Q: The target is the transcription antitermination protein NusB from Chloroflexota: MRRKARRVILQALYESDVAGHPVEECLGHVLEDTDLDQENVAFVTRMSKEVASAQRALDETIQRFAPSWPVAQLPSLDRNILRLAIHELTSAKETPPKVAINEAVVLAKLFGSEGSPRFVNGVLGSVMTALEEQKGEANPFPRQEVDGADSPTTRPKPRGRAPRGRTR

The starting minibinder is: MSKLDAYVEAAFKAFQEVPPGGGNPRALLEFYEILVEDYGISPEDAIKILEQMQGPPVREKLEKLLEEQ

A model of the two together, with the target as the first chain:
């Protein structure tokens, strides 16, 4: 099961983030005593390298959907859980989206603060909503030729904001 | 070896053995004790490591646990 593999990925990303070591060195550390089979070692290795090389774009996505917190000020475990999960949702796509979100919440429960699972779930929910809206916008013929460019008759708030959480 | 490398190595090994999971006071305290007693990290630096990992509220929680010992 890939749940153990995601814990190893998180450890490598955490070490790379806080120590500034190349992710390849961190992978050597976390894989030295692993009991993962070779398929999961390959998954850990590939995902960790992909997340590390996409880090800037992943952080821009985190910042967009968590605007109240500079990404650099997030707890390092929350930041790296989000990096992995967003990568799985947007680029890797070999994991079903609901599985990727659930696994991120599991990691947040294991390693984050009491508020981390709710925070991670809220951000990833907003990412998923935006991804679903972009698929709808892929239609090459929007109806805007009939309307003016900005003629909304209702103006609801954007639905992508983070949930309020009850334990402030 | 540098002080930063020693702190990261200690946190990594403790991370694998006792995840510092939020809301679990025993795991949090045990992680703190590994940093201080096994790796010789000062109490204040151990708290700062945990704050960086889990965020600022962990300081108050850990300080309370330490008072209860």
């Amino acid at each position: 099961m890939r749940r153990k593999a995601r814990r190893v990925i998180l450890q490598a990303l955490y070490e790379s983030d806080v120590a500034g070591h190349p992710v390849e060195e961190c992978l050597g550390h976390v894989l030295e005593d692993t009991d993962l089979d070779q398929e999961n070692v390959a998954f850990v290795t590939r995902m960790s390298k992909e997340v590390a090389s996409a880090q800037r774009a992943l952080d821009e996505t985190i910042q967009r959907f968590a605007p109240s917190w500079p990404v650099a000020q997030l707890p390092s475990l929350d930041r790296n859980i989000l990096r992995l999960a967003i990568h799985e949702l947007t680029s890797a796509k070999e994991t079903p989206p609901k599985v990727a979100i659930n696994e991120a919440v599991v990691l947040a429960k294991l390693f984050g603060s009491e508020g981390s699972p709710r925070f991670v779930n809220g951000v990833l929910g907003s990412v998923m909503t935006a991804l679903e809206e972009q698929k709808g916008e892929a239609n090459p013929f929007p109806r805007q030729e009939v309307d003016g460019a900005d003629s909304p008759t209702t103006r609801p708030k954007p639905r992508g904001r983070a949930p309020r959480g009850r334990t402030r | 070896m540098s002080k930063l490398d020693a702190y990261v190595e200690a946190a990594f090994k403790a991370f694998q053995e006792v995840p510092p999971g939020g809301g679990n006071p025993r795991a949090l305290l045990e992680f703190y004790e590994i940093l201080v007693e096994d790796y010789g990290i000062s109490p204040e630096d151990a708290i700062k490591i945990l704050e960086q990992m889990q965020g600022p509220p962990v300081r108050e929680k850990l300080e309370k646990l330490l008072e209860e010992q």

A: Every structure and every effect on binding discussed here is a computed prediction, not a measurement.

Q: Does the binder substitution P19W undermine what the starting design already does well against the target?

A: Yes, it is predicted to. Binder P19 sits in a loop and rests against target F111. With tryptophan there, the binder has no reliable placement, perhaps because the loop needs proline's compact, rigid ring. The start remains the incumbent, the best design so far.

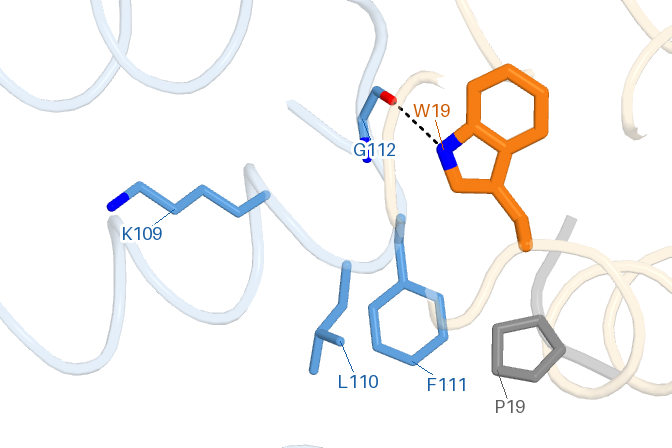
Binder P19W, with the old side chain gray, the new one orange, and target K109, L110, F111 and G112 blue. Throughout, dashed lines are the polar contacts of just the one model drawn; the discussion ignores those that don't recur across predictions.

Q: Is binding lower or higher after F12Y, F15V and M53F?

A: Lower, in the prediction. On helix 1, binder F12 packs against target Q11, H29 and V30, and binder F15 against target Q11, L77 and F111. On helix 3, binder M53 meets target Y14 and L77. The variant has no clear docking position, and no single substitution can be blamed.

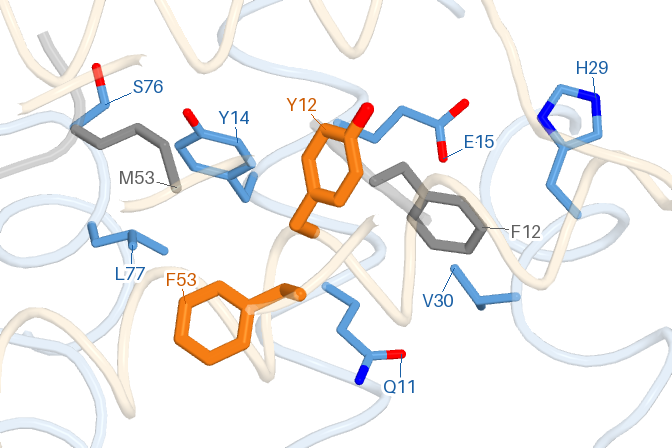
Binder F12Y and M53F, with target residues including Q11, Y14, V30 and L77.

Q: Would the V8F, F15S and G21V variant outcompete the incumbent?

A: No, it would be expected to lose. Binder V8, on helix 1, fits against target V18 and A19, while the binder's loop residue G21 makes a backbone hydrogen bond with target L110. Enlarging both while removing the ring at 15 may spoil the fit, but the new contacts are uncertain.

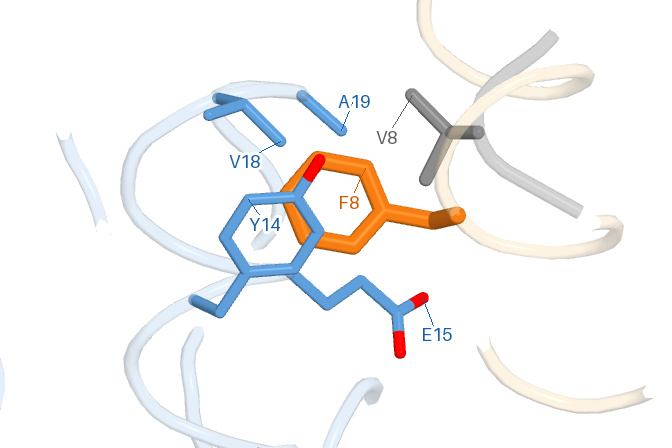
Binder V8F laid onto the incumbent's pose, with target Y14, E15, V18 and A19.

Q: Tighter or looser binding after F12R, M53R and G55I?

A: Looser, as modelled, with no dependable pose. The arginines put charge where binder F12 and M53 cover largely nonpolar surface, which is probably costly. The binder's loop residue G55 only grazes target P75 in the incumbent.

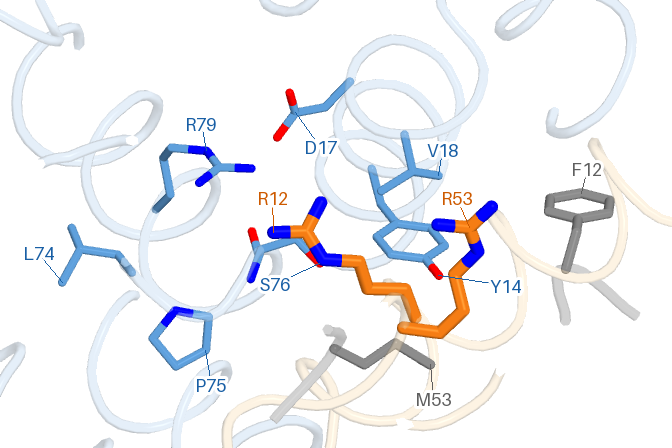
Binder M53R and F12R laid onto the incumbent's pose, with target residues including Y14, D17, S76 and R79.

Q: Give me a call on D5T, F12N and Q54F: keep, cut, or indifferent?

A: Cut; predicted binding worsens. Binder D5, on helix 1, hydrogen-bonds to target H21, and binder Q54, on helix 3, to the backbone of target F111. A phenylalanine side chain cannot make the latter bond, and asparagine offers less packing surface at 12. Where this variant sits is unresolved.

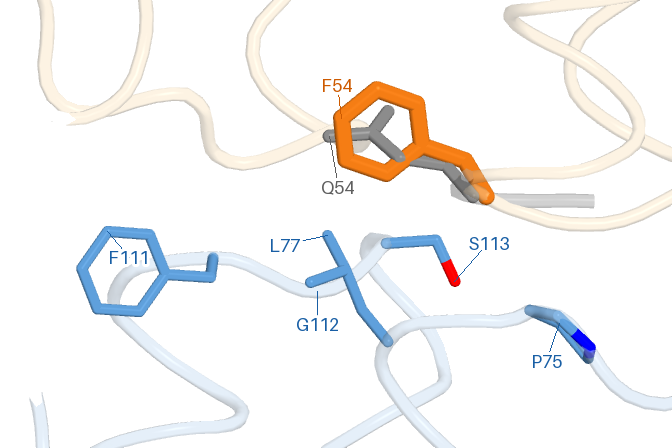
Binder Q54F, with target P75, L77, F111, G112 and S113.

Q: Do D5P, A11I and F15H strengthen or weaken the complex?

A: They weaken the modelled complex and leave its arrangement in doubt. Proline may disturb helix 1, isoleucine adds bulk where binder A11 just brushes target Y14, and histidine brings polarity to a mostly hydrophobic contact. Any of these could contribute.

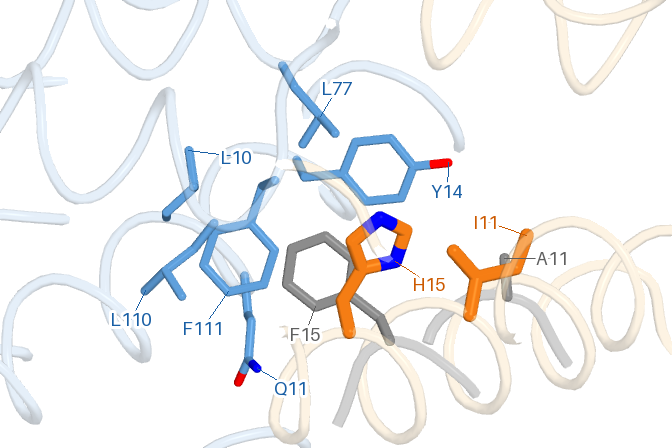
Binder F15H and A11I laid onto the incumbent's pose, with target residues including Q11, Y14, L77 and F111.

Q: Do F15W, Q16E and M53A undermine what the incumbent does well?

A: Yes, according to the prediction, which finds no convincing placement. Alanine probably cannot fill the space binder M53 occupies against target Y14 and L77. Tryptophan enlarges position 15, and glutamate adds charge on helix 1 where binder Q16 skims target Q11 and V30.

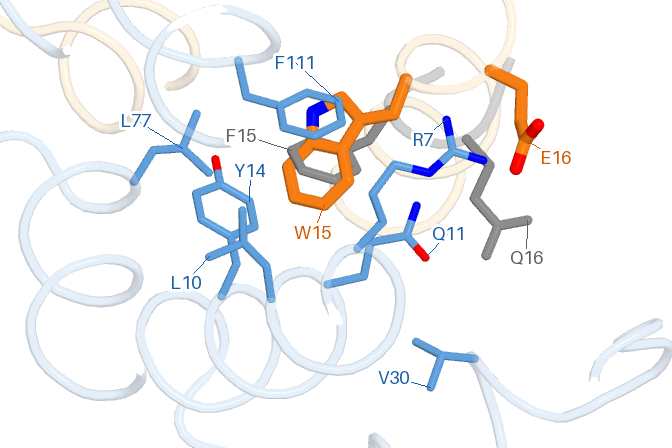
Binder F15W and Q16E, with target residues including Q11, V30, L77 and F111.

Q: Is binding lower or higher after F12Y, F15N and Q16N?

A: Predicted binding is lower. Both binder phenylalanines beside target Q11 become more polar, which may cost hydrophobic packing, and position 16 shortens. The pose is too uncertain to confirm a cause.

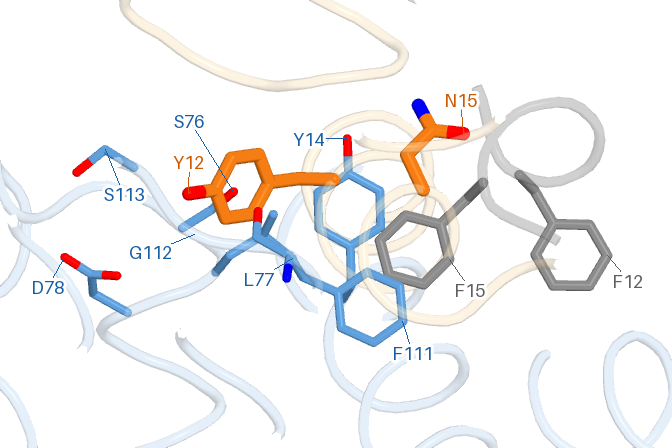
Binder F15N and F12Y laid onto the incumbent's pose, with target residues including Y14, L77 and F111.

Q: Would F15Y alone outcompete the incumbent?

A: No, it is predicted to lose. The only addition is a hydroxyl on the ring facing target Q11, L77 and F111, yet no trustworthy pose emerges. The site may tolerate extra bulk or polarity poorly.

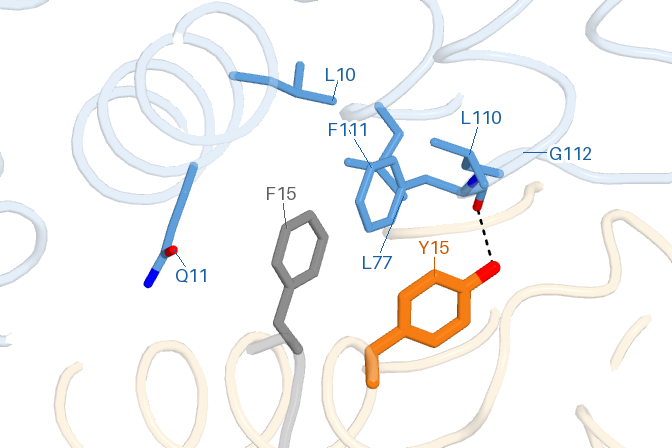
Binder F15Y, with target residues including L10, Q11, L77 and F111.

Q: Tighter or looser after F15M?

A: Much tighter, as modelled. The binder shifts, and its M15 packs against target Y14 and F111, where phenylalanine met target Q11, L77 and F111. Binder Q52 gains packing with target V18 and a hydrogen bond to target S76. A flexible, nonpolar chain plausibly settles in better than a rigid ring. This variant becomes the incumbent.

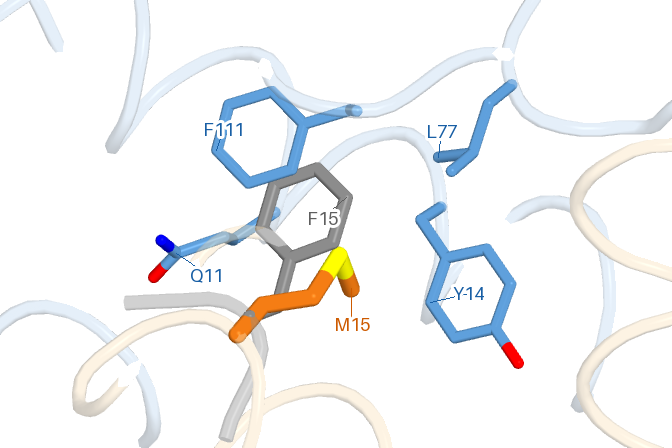
Binder F15M, the old binder laid onto the new pose, with target Q11, Y14, L77 and F111.

Q: Your call on G21S, E30Q and L62I: keep, cut, or indifferent?

A: Cut; predicted binding worsens sharply, and the pose moves. Binder S21 keeps the backbone bond to target L110, packs against it, and adds a hydrogen bond to the backbone of target K109. Binder positions 30 and 62, on helices 2 and 4, have no lasting target contact before or after. These contacts do not explain the loss.

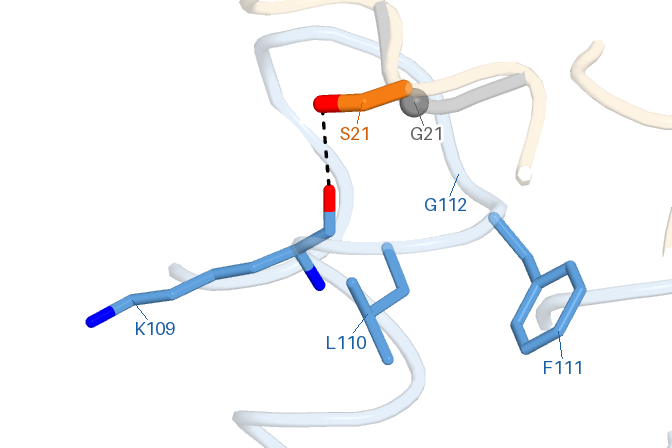
Binder G21S, with target K109, L110, F111 and G112.

Q: Does Y32Q strengthen or weaken the complex?

A: It greatly weakens the predicted complex. Neither side chain at this helix 2 position holds a contact with the target, but the binder moves and its Q52 gains a hydrogen bond to target Y14. The cause may be indirect, perhaps lost support within the binder's fold.

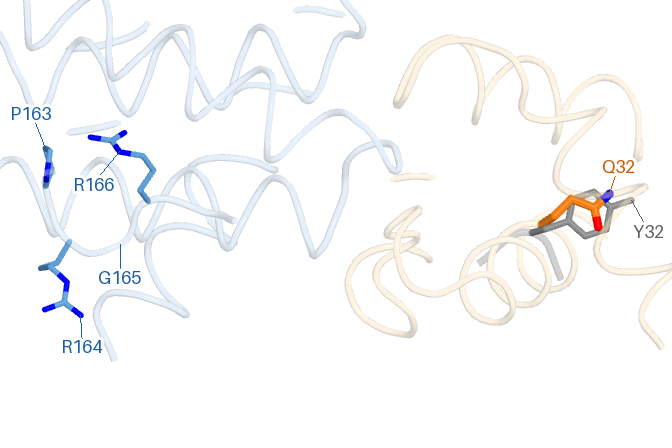
Binder Y32Q, with target P163, R164, G165 and R166.

Q: Do E9R, G21S and G23D undermine what the incumbent does well?

A: No, they are predicted to build on it, in a shifted pose. On helix 1, binder E9 has no regular partner on the target, whereas R9 lies against target H29 and forms a salt bridge with target E32. Binder S21 again adds its contacts with target K109 and L110. In the same loop, binder G23 grazes target E114, and D23 grazes target K109 as well. The new charge pair may help, but the credit cannot be divided. All three are carried forward.

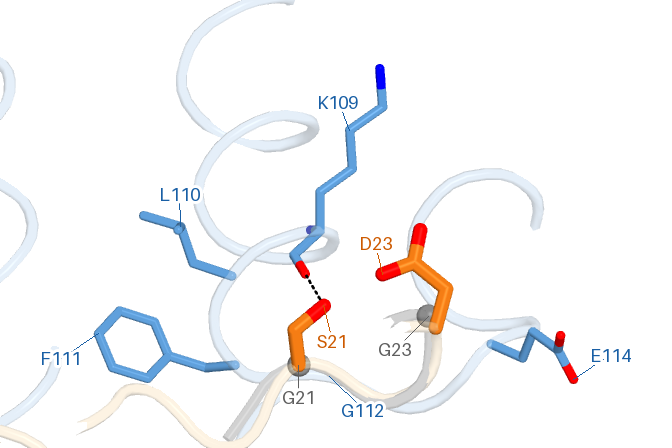
Binder G21S and G23D, with target residues including K109, L110 and E114.

Q: Is binding lower or higher after Q16E?

A: Lower, as computed. Both glutamine and glutamate make only glancing contact with target Q11, so the contacts offer little explanation. Negative charge may be unwelcome here.

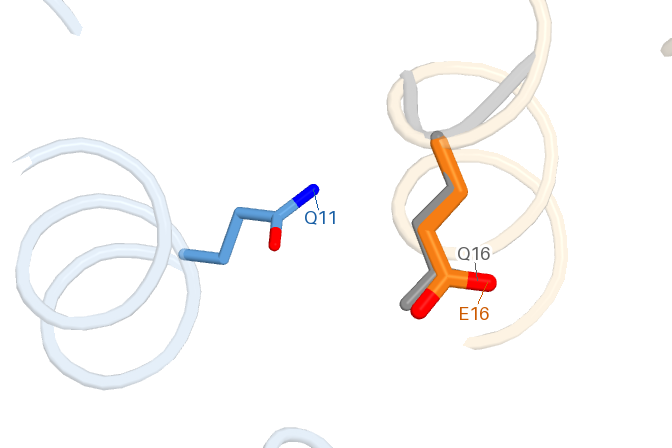
Binder Q16E, the old binder laid onto the new pose, with target Q11.

Q: Would the P19M variant outcompete the incumbent?

A: No, it is expected to lose by a wide margin. Binder P19 nestles against target L110 and F111, and with methionine the docking becomes uncertain. Hydrophobicity alone seems insufficient, which suggests that proline's shape matters.

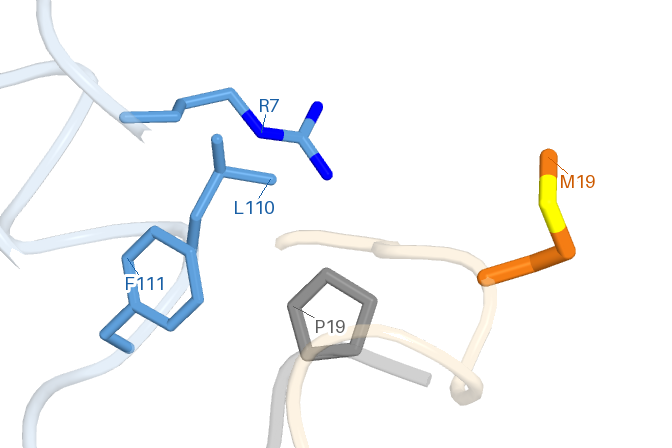
Binder P19M laid onto the incumbent's pose, with target R7, L110 and F111.

Q: Tighter or looser after V8H?

A: Far looser, in the prediction. Binder V8 touches target Y14, E15, V18 and A19, while histidine retains only V18. Binder A11 also loses its packing with target Y14, and binder Q52 a hydrogen bond to target S76. The larger, polar ring probably keeps helix 1 from seating closely.

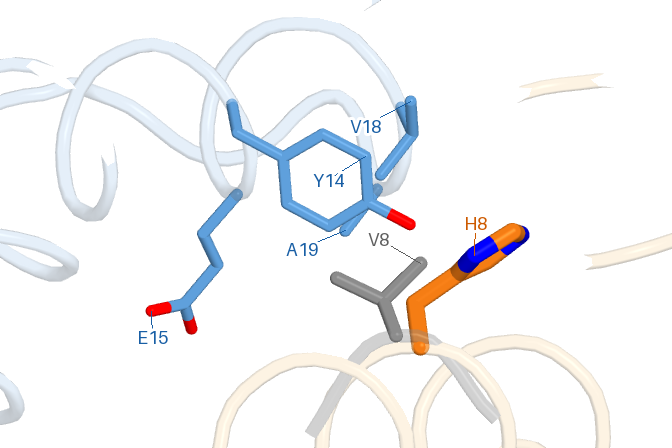
Binder V8H, with target Y14, E15, V18 and A19.

Q: Give me a call on F12V: keep, cut, or indifferent?

A: Keep; predicted binding improves. Binder position 12 stays against target Q11 and trades target V30 for Y14, while binder M53 gains a backbone hydrogen bond with target S76. A smaller nonpolar side chain may let the surfaces fit more closely. This is the new incumbent.

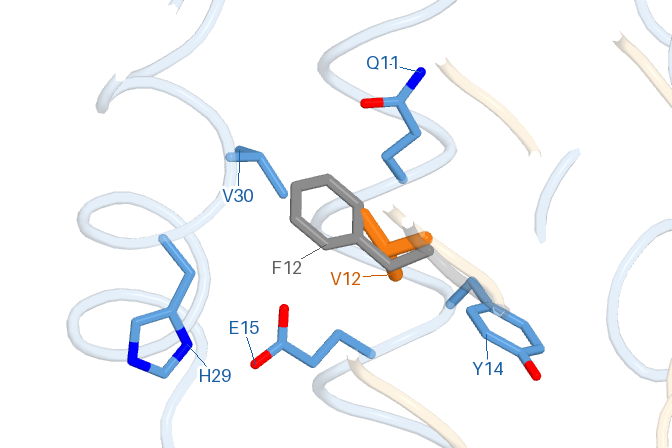
Binder F12V, with target Q11, Y14, E15, H29 and V30.

Q: Does P19E strengthen or weaken the complex?

A: It weakens the modelled complex severely. Glutamate gives up proline's contacts with target L110 and F111. Binder P20 also leaves target F111, and binder S21 loses its bond to target K109. Binder M15 slides from target Y14 to L10 and L77. Proline apparently holds its neighbours in position.

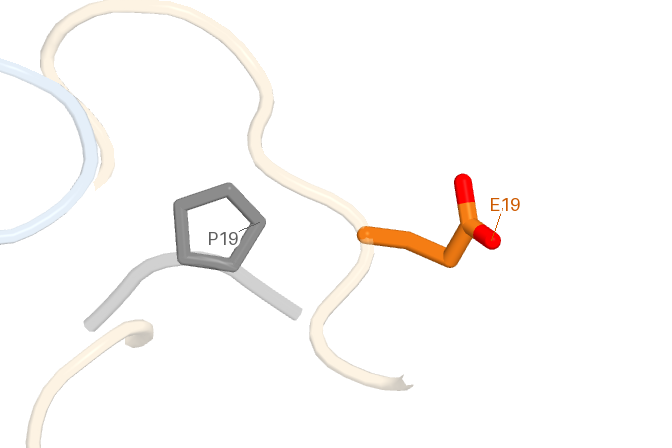
Binder P19E, the old binder laid onto the new pose, with no target residue near enough to draw.

Q: Do S21D, G22N and K61L undermine what the incumbent does well?

A: No, the variant is predicted to keep pace, so the incumbent stays. Binder D21 retains only the backbone bond to target L110. Binder position 22 trades a backbone bond with target G112 for packing against target S113, which binder Q54 no longer packs against. On helix 4, K61L removes the salt bridge to target E114. These contacts may be dispensable, or the changes may offset each other.

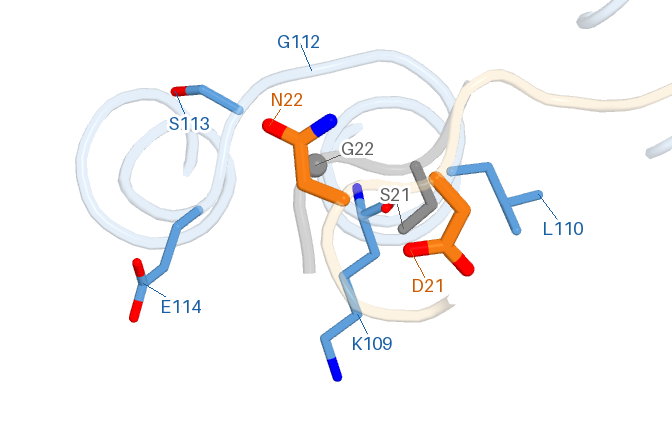
Binder S21D and G22N, with target K109, L110, G112, S113 and E114.

Q: Which design comes out best overall?

A: The one carrying E9R, F12V, F15M, G21S and G23D, predicted to bind far better than the start: MSKLDAYVRAAVKAMQEVPPSGDNPRALLEFYEILVEDYGISPEDAIKILEQMQGPPVREKLEKLLEEQ

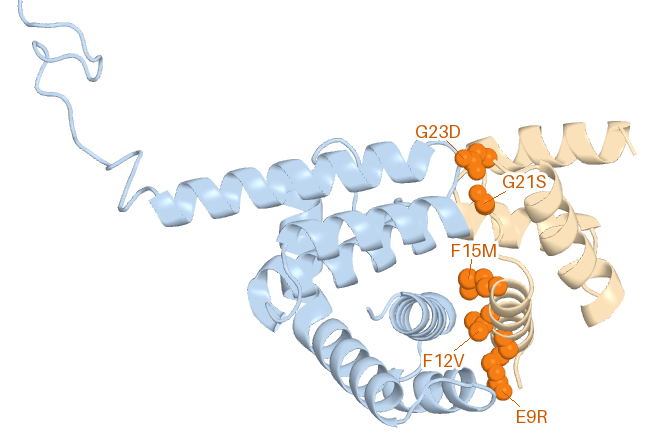
The final complex, with the target pale blue, the binder pale orange, and side chains that differ from the start as orange spheres.

Q: What does this target want from a binder?

A: The predictions favor modestly sized nonpolar side chains around target Y14, supplied by binder V8, A11, V12, M15 and M53. Single substitutions support valine at 8 and 12 and methionine at 15. In the binder's loop, they favor proline at 19, against target L110 and F111, with binder P20 to G22 continuing along that stretch. On helix 3, binder Q52 and M53 bond to the backbone of target S76 and L77, and binder Q54 to that of target F111 and G112.

Around this core, binder D5 meets target H21, binder Q16 target Q11, and binder K13 target D33. Binder R9 rests on target H29, though its salt bridge is absent from the final model. The individual worth of most of these contacts is untested.

The predictions argue against aromatic rings at binder positions 8, 12 and 15, against glutamate at 16, and against replacing P19. They also favor keeping binder Y32, even though it makes no steady contact with the target.